Changing a nanobody against an LprI domain

The surface covered by this nanobody combined a helix-and-loop stretch, bearing acidic and hydrophobic side chains, with an arginine-bearing helical face. It belongs to the lysozyme inhibitor LprI N-terminal domain-containing protein of Methyloceanibacter methanicus. All structures and shifts in binding described here were computed predictions, unconfirmed by measurement.

Target: MLIVAWLLSLSVLSANADPEDGPDRLEAANKVIKKKSEELRTRCLENPDIYLPSDAPDYLQGELYERFCWCYGVNSARMGMAELIRKGADGVKSVRTADRYAHAKCYQQAVELGKQQ

Starting nanobody: DVQLVESGGGLVNPGGSLRLSCAASGRTSSIYVMGWFRQAPGKEREFVVAIYNRGSTIDAVSLEGRFTISRDNAKNTVYLQINSLRPEDTAVYYCASIDNFYTGERVREDDIDYWGQGTLVTVSS

The predicted pose of the binder on its target:
């Protein structure tokens, strides 16, 4: 589901060999990234039992959890888009890897921020 | 690496119940999802049910709620409770794990990092 929707959202960018790198392609990519980021963030906010590992510290809740979800959504969407632009259809596996990297990065940042409180 | 060991399979009567266990060992801290697939004779292996570390589940819709997964974190073990057994439930049941962050709504064989050896469930006809 998510990967198929992701690919459908990026079909407008499938002409990747075209030298056209103007504002219209950048605008389209940014709209897709924004929409995807919002979708990922919303699912994250609604499903802490999916997005937190079992050893997550108890303080990862409330505003700190919200910050984690915002970080995750933006980073996963941006990194996933970058992989699909670079690799086209071959980028599907790279999108999953980017998603996992964004999750790990944002999780570690949230854990570290919580320790400072 | 992760090792998965199933137990609890056997011969049962139609309408009966059975509980399968899957104990994980090795690098178990990396396990994110554990679950069950099954393969009936002559058929493709199919997803049954899975559970996240924190207890949320992923269910195969076609199984009519007869399959319930639960977990014991202290033992790194998941259980599959199978109720109202039917002859078509006869299959080898495989434990499976995903050892990384996962948010898919459908668990496919390609998503699985480790498999158990399987335990046979036979429902007499």
């Amino acid at each position: 589901m998510l990967i198929v929707a992701w690919l459908l959202s990026l079909s407008v960018l499938s002409a990747n060999a075209d030298p056209e790198d103007g504002p219209d392609r950048l605008e389209a990519a940014n709209k897709v990234i924004k929409k995807k980021s919002e979708e990922l963030r919303t699912r994250c906010l609604e499903n802490p039992d999916i997005y937190l590992p079992s050893d997550a510290p108890d303080y990862l809740q409330g505003e700190l959890y919200e910050r984690f979800c915002w970080c995750y959504g933006v980073n996963s969407a941006r990194m996933g888009m970058a992989e699909l632009i670079r690799k086209g259809a071959d980028g599907v596996k790279s999108v999953r890897t980017a998603d996992r990297y964004a999750h790990a990065k944002c999780y570690q940042q949230a854990v570290e921020l919580g320790k400072q409180q | 690496d992760v090792q998965l060991v199933e137990s609890g399979g056997g011969l049962v009567n139609p309408g009966g119940s059975l509980r399968l266990s899957c104990a994980a060992s090795g690098r178990t801290s990396s396990i994110y999802v554990m679950g069950w697939f099954r393969q009936a004779p002559g058929k493709e292996r199919e997803f049954v049910v899975a559970i996240y570390n924190r207890g949320s589940t992923i269910d195969a819709v076609s199984l009519e709620g007869r399959f319930t997964i639960s977990r014991d974190n202290a033992k790194n073990t998941v259980y599959l409770q199978i109720n109202s057994l039917r002859p078509e439930d006869t299959a080898v049941y495989y434990c499976a794990s995903i050892d990384n962050f996962y948010t898919g709504e459908r668990v496919r064989e390609d998503d699985i990092d480790y498999w158990g050896q399987g335990t046979l469930v036979t429902v007499s006809s």

Numbering is sequential along each chain, without an antibody scheme. Initially, CDR1 and CDR2 lay against target residues 49 to 54, while CDR3 reached toward the target's R43, Y51, R96 and R100. Each mutant was compared with the parent sequence, the best design up to that point.

Y32->V + F101->M + G104->S ranked far lower. In the parent, Y32 in CDR1 hydrogen-bonded to the target's I50 backbone, and F101 in CDR3 nestled among the target's Y51, Y72, R100 and H103. Removing both rings may have cost too much packing, but the mutant could not be placed reliably.

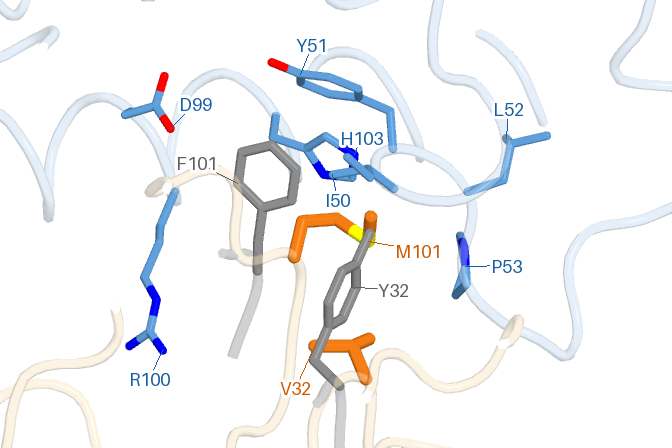
F101->M and Y32->V near target I50, Y51 and R100, with old side chains gray, new ones orange and target residues blue. These views use one predicted model apiece and draw its polar contacts as dashes; the text counts only contacts that most of the models share.

With R108->Y, computed binding went up. This CDR3 arginine had sat close to another positive charge, the target's R96, whereas tyrosine rested against that residue. Trading repulsion for packing probably helped, even though F101 lost some contacts. This mutant became the parent sequence.

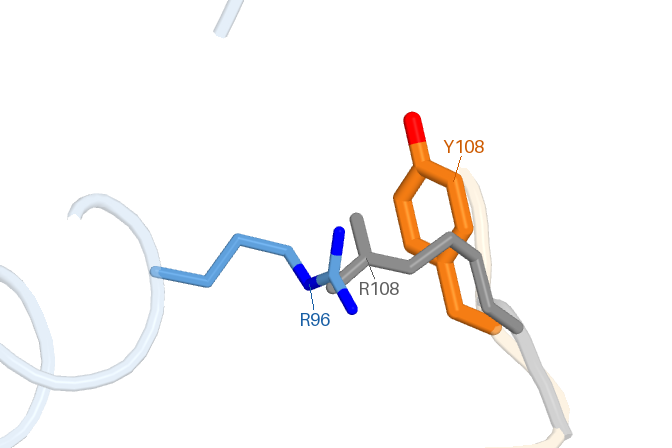
R108->Y beside target R96, with the old binder overlaid on the new pose.

Y52->V was predicted to be strongly deleterious. The CDR2 tyrosine had leaned on the target's I50, and with valine no dependable pose emerged. Valine is hydrophobic too, but may lack the shape needed here.

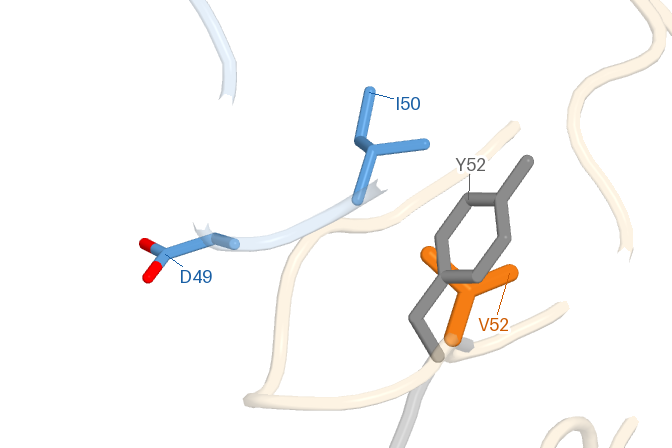
Y52->V near target D49 and I50.

R54->H + E105->Y + D111->E ranked much lower. The parent's R54 formed a salt bridge with target D49 and a hydrogen bond to the target's P53 backbone, D111 paired with target R96, and E105 was peripheral. Histidine lacks arginine's reach and dependable charge, but the uncertain pose left the cause open.

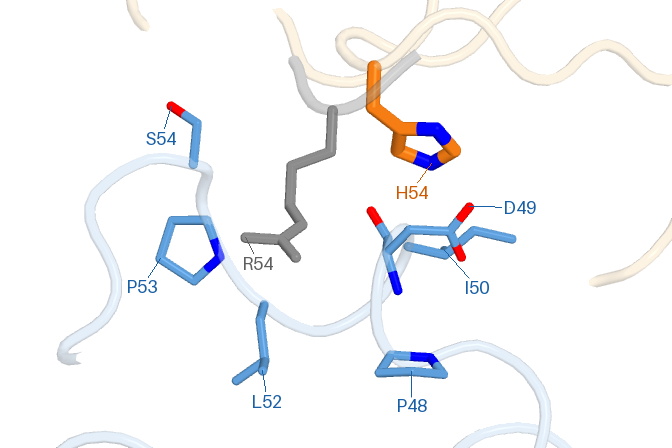
R54->H among target D49, L52, P53 and S54.

Computed binding went down sharply with N53->S + N100->R + T103->P. Serine gave up a hydrogen bond to the target's S54 backbone, and proline lost threonine's hydrogen bond to target D99. The new arginine sat against the target's own R100, a potentially costly meeting of like charges.

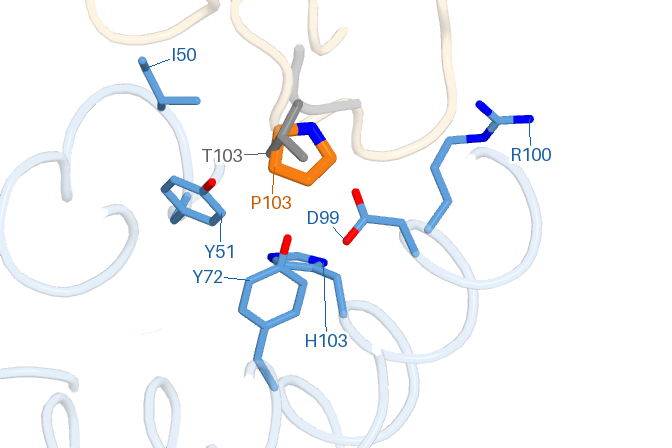
T103->P near target Y51, D99 and H103.

N53->S + N100->E was predicted to be neutral. Serine again only grazed target S54, while the glutamate made a backbone hydrogen bond with target R100, without a salt bridge. Since this mutant tolerated serine, the previous drop more likely involved the arginine, the proline or both.

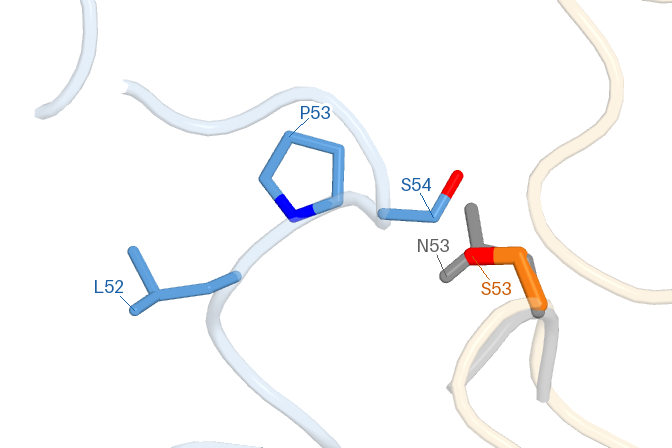
N53->S near target P53 and S54.

R54->Y ranked far below the parent sequence. Arginine had lain along the target's D49, L52, P53 and S54, but tyrosine met target I50 instead. The pose shifted, and the binder's Y32 and Y52 lost their contacts with that isoleucine. The long, charged side chain apparently helped hold both CDR1 and CDR2 in position.

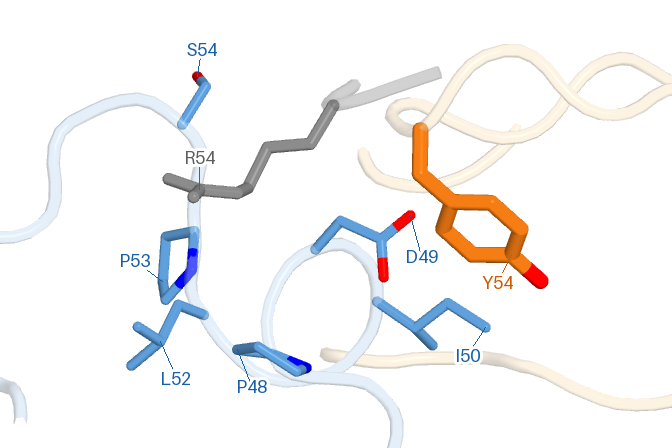
R54->Y near target D49, I50 and P53.

Y102->I left computed binding about level, so the parent stayed. Both side chains packed against target R100, while the neighboring binder residue F101 exchanged some contacts for others. An aromatic ring seemed dispensable at this CDR3 position.

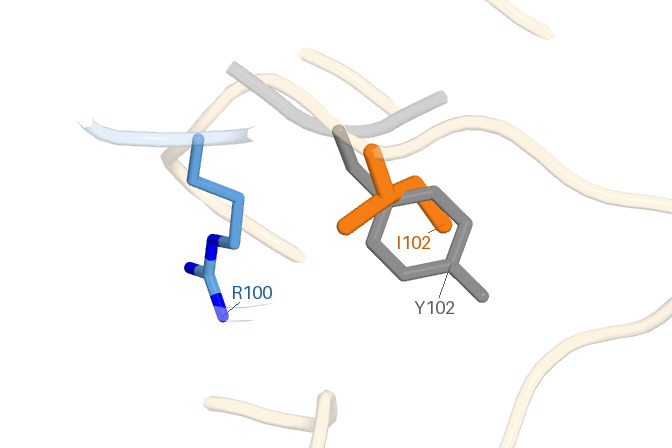
Y102->I beside target R100.

Y102->G sent computed binding steeply down, and no trustworthy pose remained. Glycine has no side chain to lay against target R100 and can also make a loop more flexible. Given the isoleucine result, hydrophobic bulk seemed to matter here.

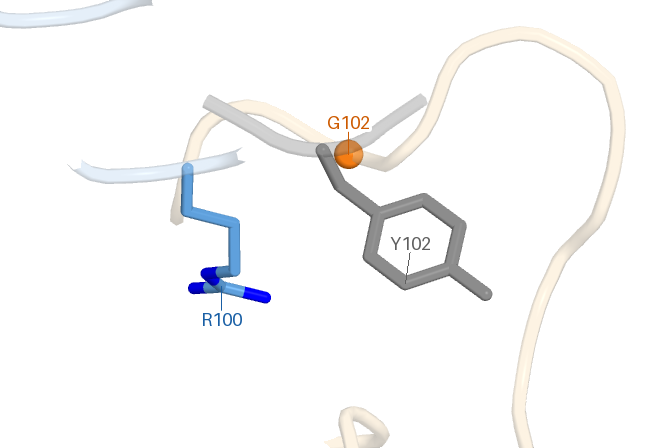
Y102->G beside target R100.

Y52->R was predicted to be highly deleterious. Arginine still touched target I50, and the binder's D110 gained a salt bridge with target K93, but CDR3 lost backbone hydrogen bonds to target R100. The local contacts did not explain the drop. As with valine, the tyrosine's particular shape may have been missed.

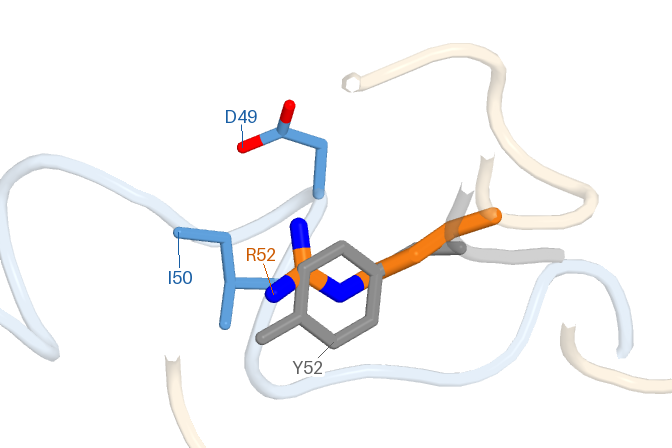
Y52->R near target D49 and I50.

R54->D + Y108->W ranked far lower and could not be positioned with confidence. Aspartate put a negative charge where arginine had paired with target D49, which would be expected to repel. Whether tryptophan could take over tyrosine's packing on target R96 remained unknown.

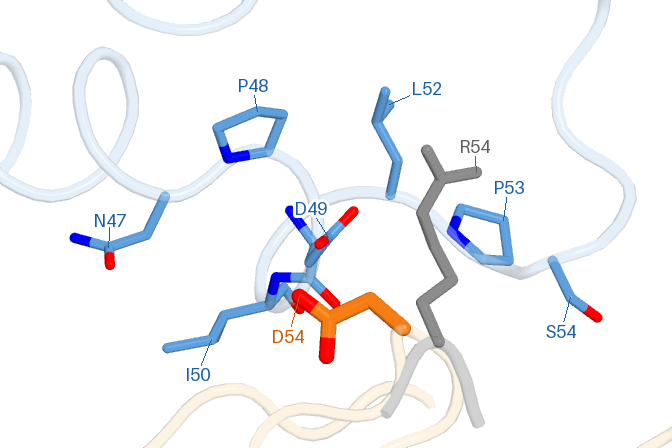
R54->D near target D49 and P53, with the mutant overlaid on the earlier pose.

For S56->G + N100->P + T103->N, computed binding fell a long way. The parent's S56 and N100 had only brushed the target, whereas T103 packed against the target's I50, Y51 and H103. Proline might have distorted CDR3, or asparagine fitted poorly, but there was no reliable pose to judge from.

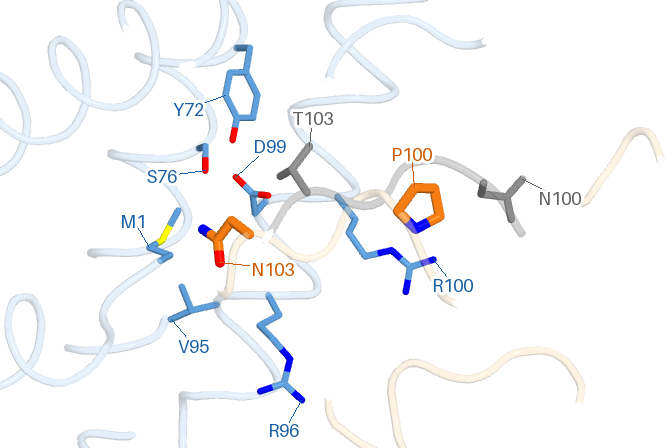
T103->N and N100->P near target Y72, D99 and R100, with the mutant overlaid on the earlier pose.

S30->R + Y32->W ranked higher. Tryptophan preserved the hydrogen bond to the target's I50 backbone and the packing on its L52 and P53, and also reached target Y51 and H103. Position 30 had no lasting target contact before or after. The broader ring was a plausible explanation, though neither change was tested alone, and both entered the parent sequence.

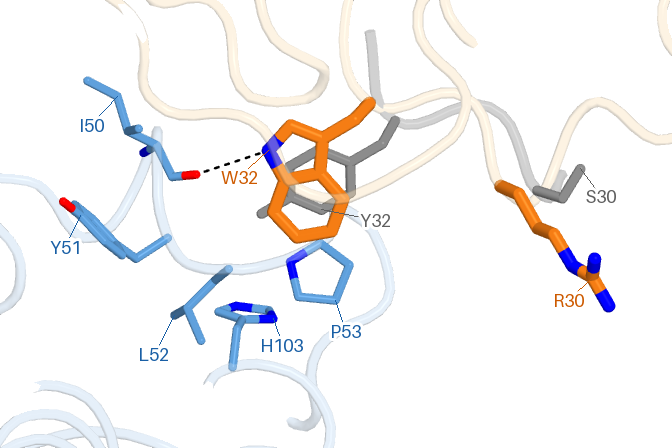
Y32->W and S30->R, shown with target I50, Y51, P53 and H103.

Y52->R + N100->F + T103->D was predicted to be strongly deleterious. Aspartate gained a salt bridge with target R43 and hydrogen bonds to target Y51 and Y72, but sat near the negatively charged target D99. Phenylalanine made less contact with target R100 than asparagine had. The arginine, still touching target I50, had already fared badly alone, so the other changes were hard to judge.

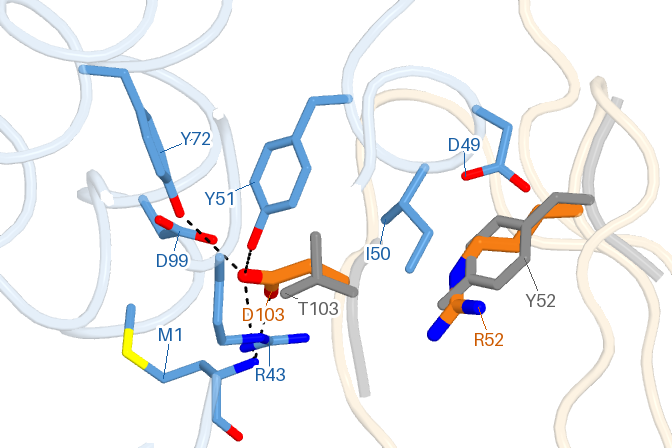
T103->D and Y52->R near target R43, I50, Y51 and D99.

Y52->W + R54->K + Y102->K ranked much lower. Tryptophan stayed on target I50, and the lysine at 102 only skimmed target R100. The lysine at 54 touched target D49 without arginine's salt bridge or its hold on the target's P53 backbone. The pose moved, and the binder's W32 lost its hydrogen bond, suggesting that positive charge alone could not replace arginine.

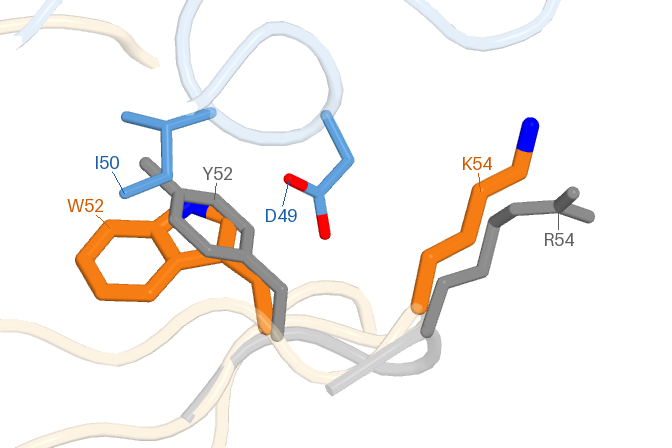
R54->K and Y52->W near target D49 and I50, with the old binder overlaid on the new pose.

N53->R + T103->P + G104->W was predicted to be beneficial. Where glycine had made no stable contact, tryptophan lay across the target's R96, D99 and R100. Proline retained a backbone hydrogen bond to target R43 and packing on target Y51, while the arginine hardly met target S54. A broad ring suits the flat faces and long stems of arginines, which may explain the gain, although no mutant isolated it. All three changes were carried forward.

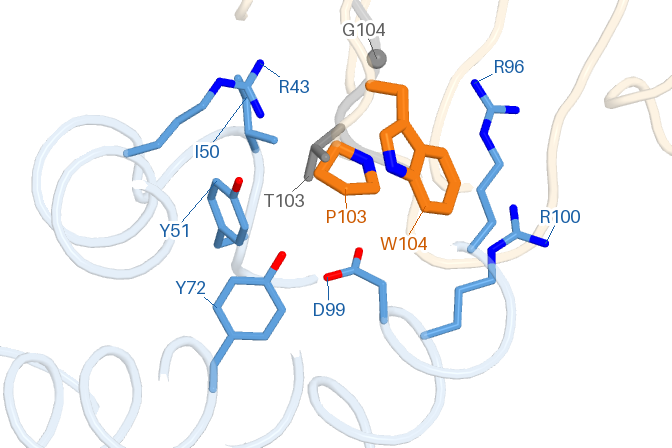
T103->P and G104->W near target R43, Y51, R96 and R100.

Computed binding went down with S56->K + P103->L. Lysine lost serine's faint contact with target D49 and I50. Leucine packed on target I50 and Y51, but its backbone bonded to target M1 instead of R43. The pose shifted, and new CDR1 contacts apparently did not make up for the loosened grip of the binder's Y52 and R54.

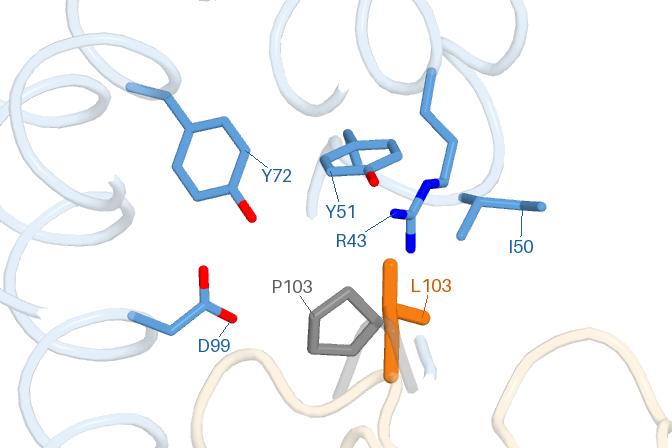
P103->L near target R43, I50 and Y51.

Y52->V + F101->I ranked far lower, with no credible pose. It removed the rings that had rested on target I50 and among target Y51, Y72, R100 and H103. Valine had caused a large drop by itself, so isoleucine's contribution could not be separated.

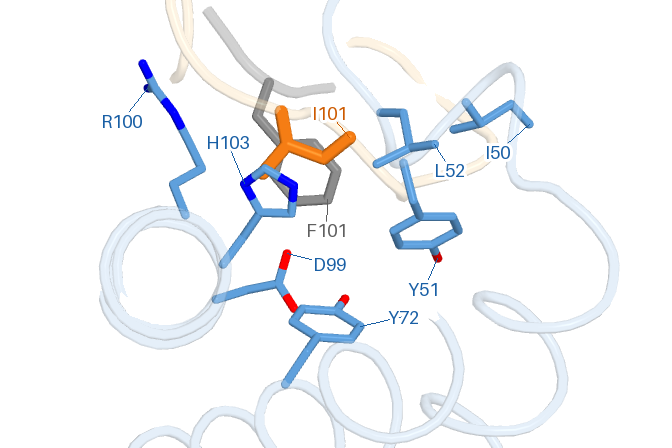
F101->I among target Y51, Y72, R100 and H103.

The best design overall carried S30->R + Y32->W + N53->R + T103->P + G104->W + R108->Y. It ranked far higher than the start, and its interface was predicted with confidence.

Final nanobody: DVQLVESGGGLVNPGGSLRLSCAASGRTSRIWVMGWFRQAPGKEREFVVAIYRRGSTIDAVSLEGRFTISRDNAKNTVYLQINSLRPEDTAVYYCASIDNFYPWERVYEDDIDYWGQGTLVTVSS

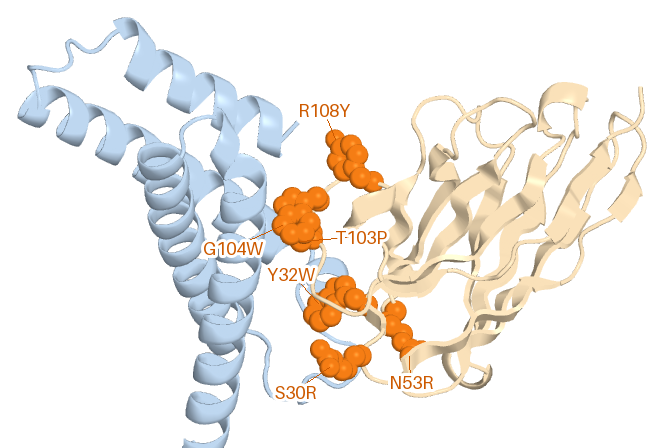
The final complex, with the target pale blue, the binder pale orange and side chains differing from the start as orange spheres.

Along target residues 49 to 54, the predictions favor a large, hydrogen-bonding aromatic at binder position 32, tyrosine at 52 against I50, and arginine at 54 to engage D49 and the P53 backbone. Every mutant that altered binder position 52 or 54 ranked far lower.

On the helical face, they favor a CDR3 rich in rings: F101 among the target's tyrosines, hydrophobic bulk at 102, and W104 across target R96 and R100, although the evidence for F101 and W104 came from combined changes. Proline fitted at binder position 103 in the final design, and the acidic E105 and D111 paired with target R43 and R96, respectively. The predictions argue against glycine at 102 and against like charges facing each other, most clearly at binder position 108, where tyrosine was preferred to arginine.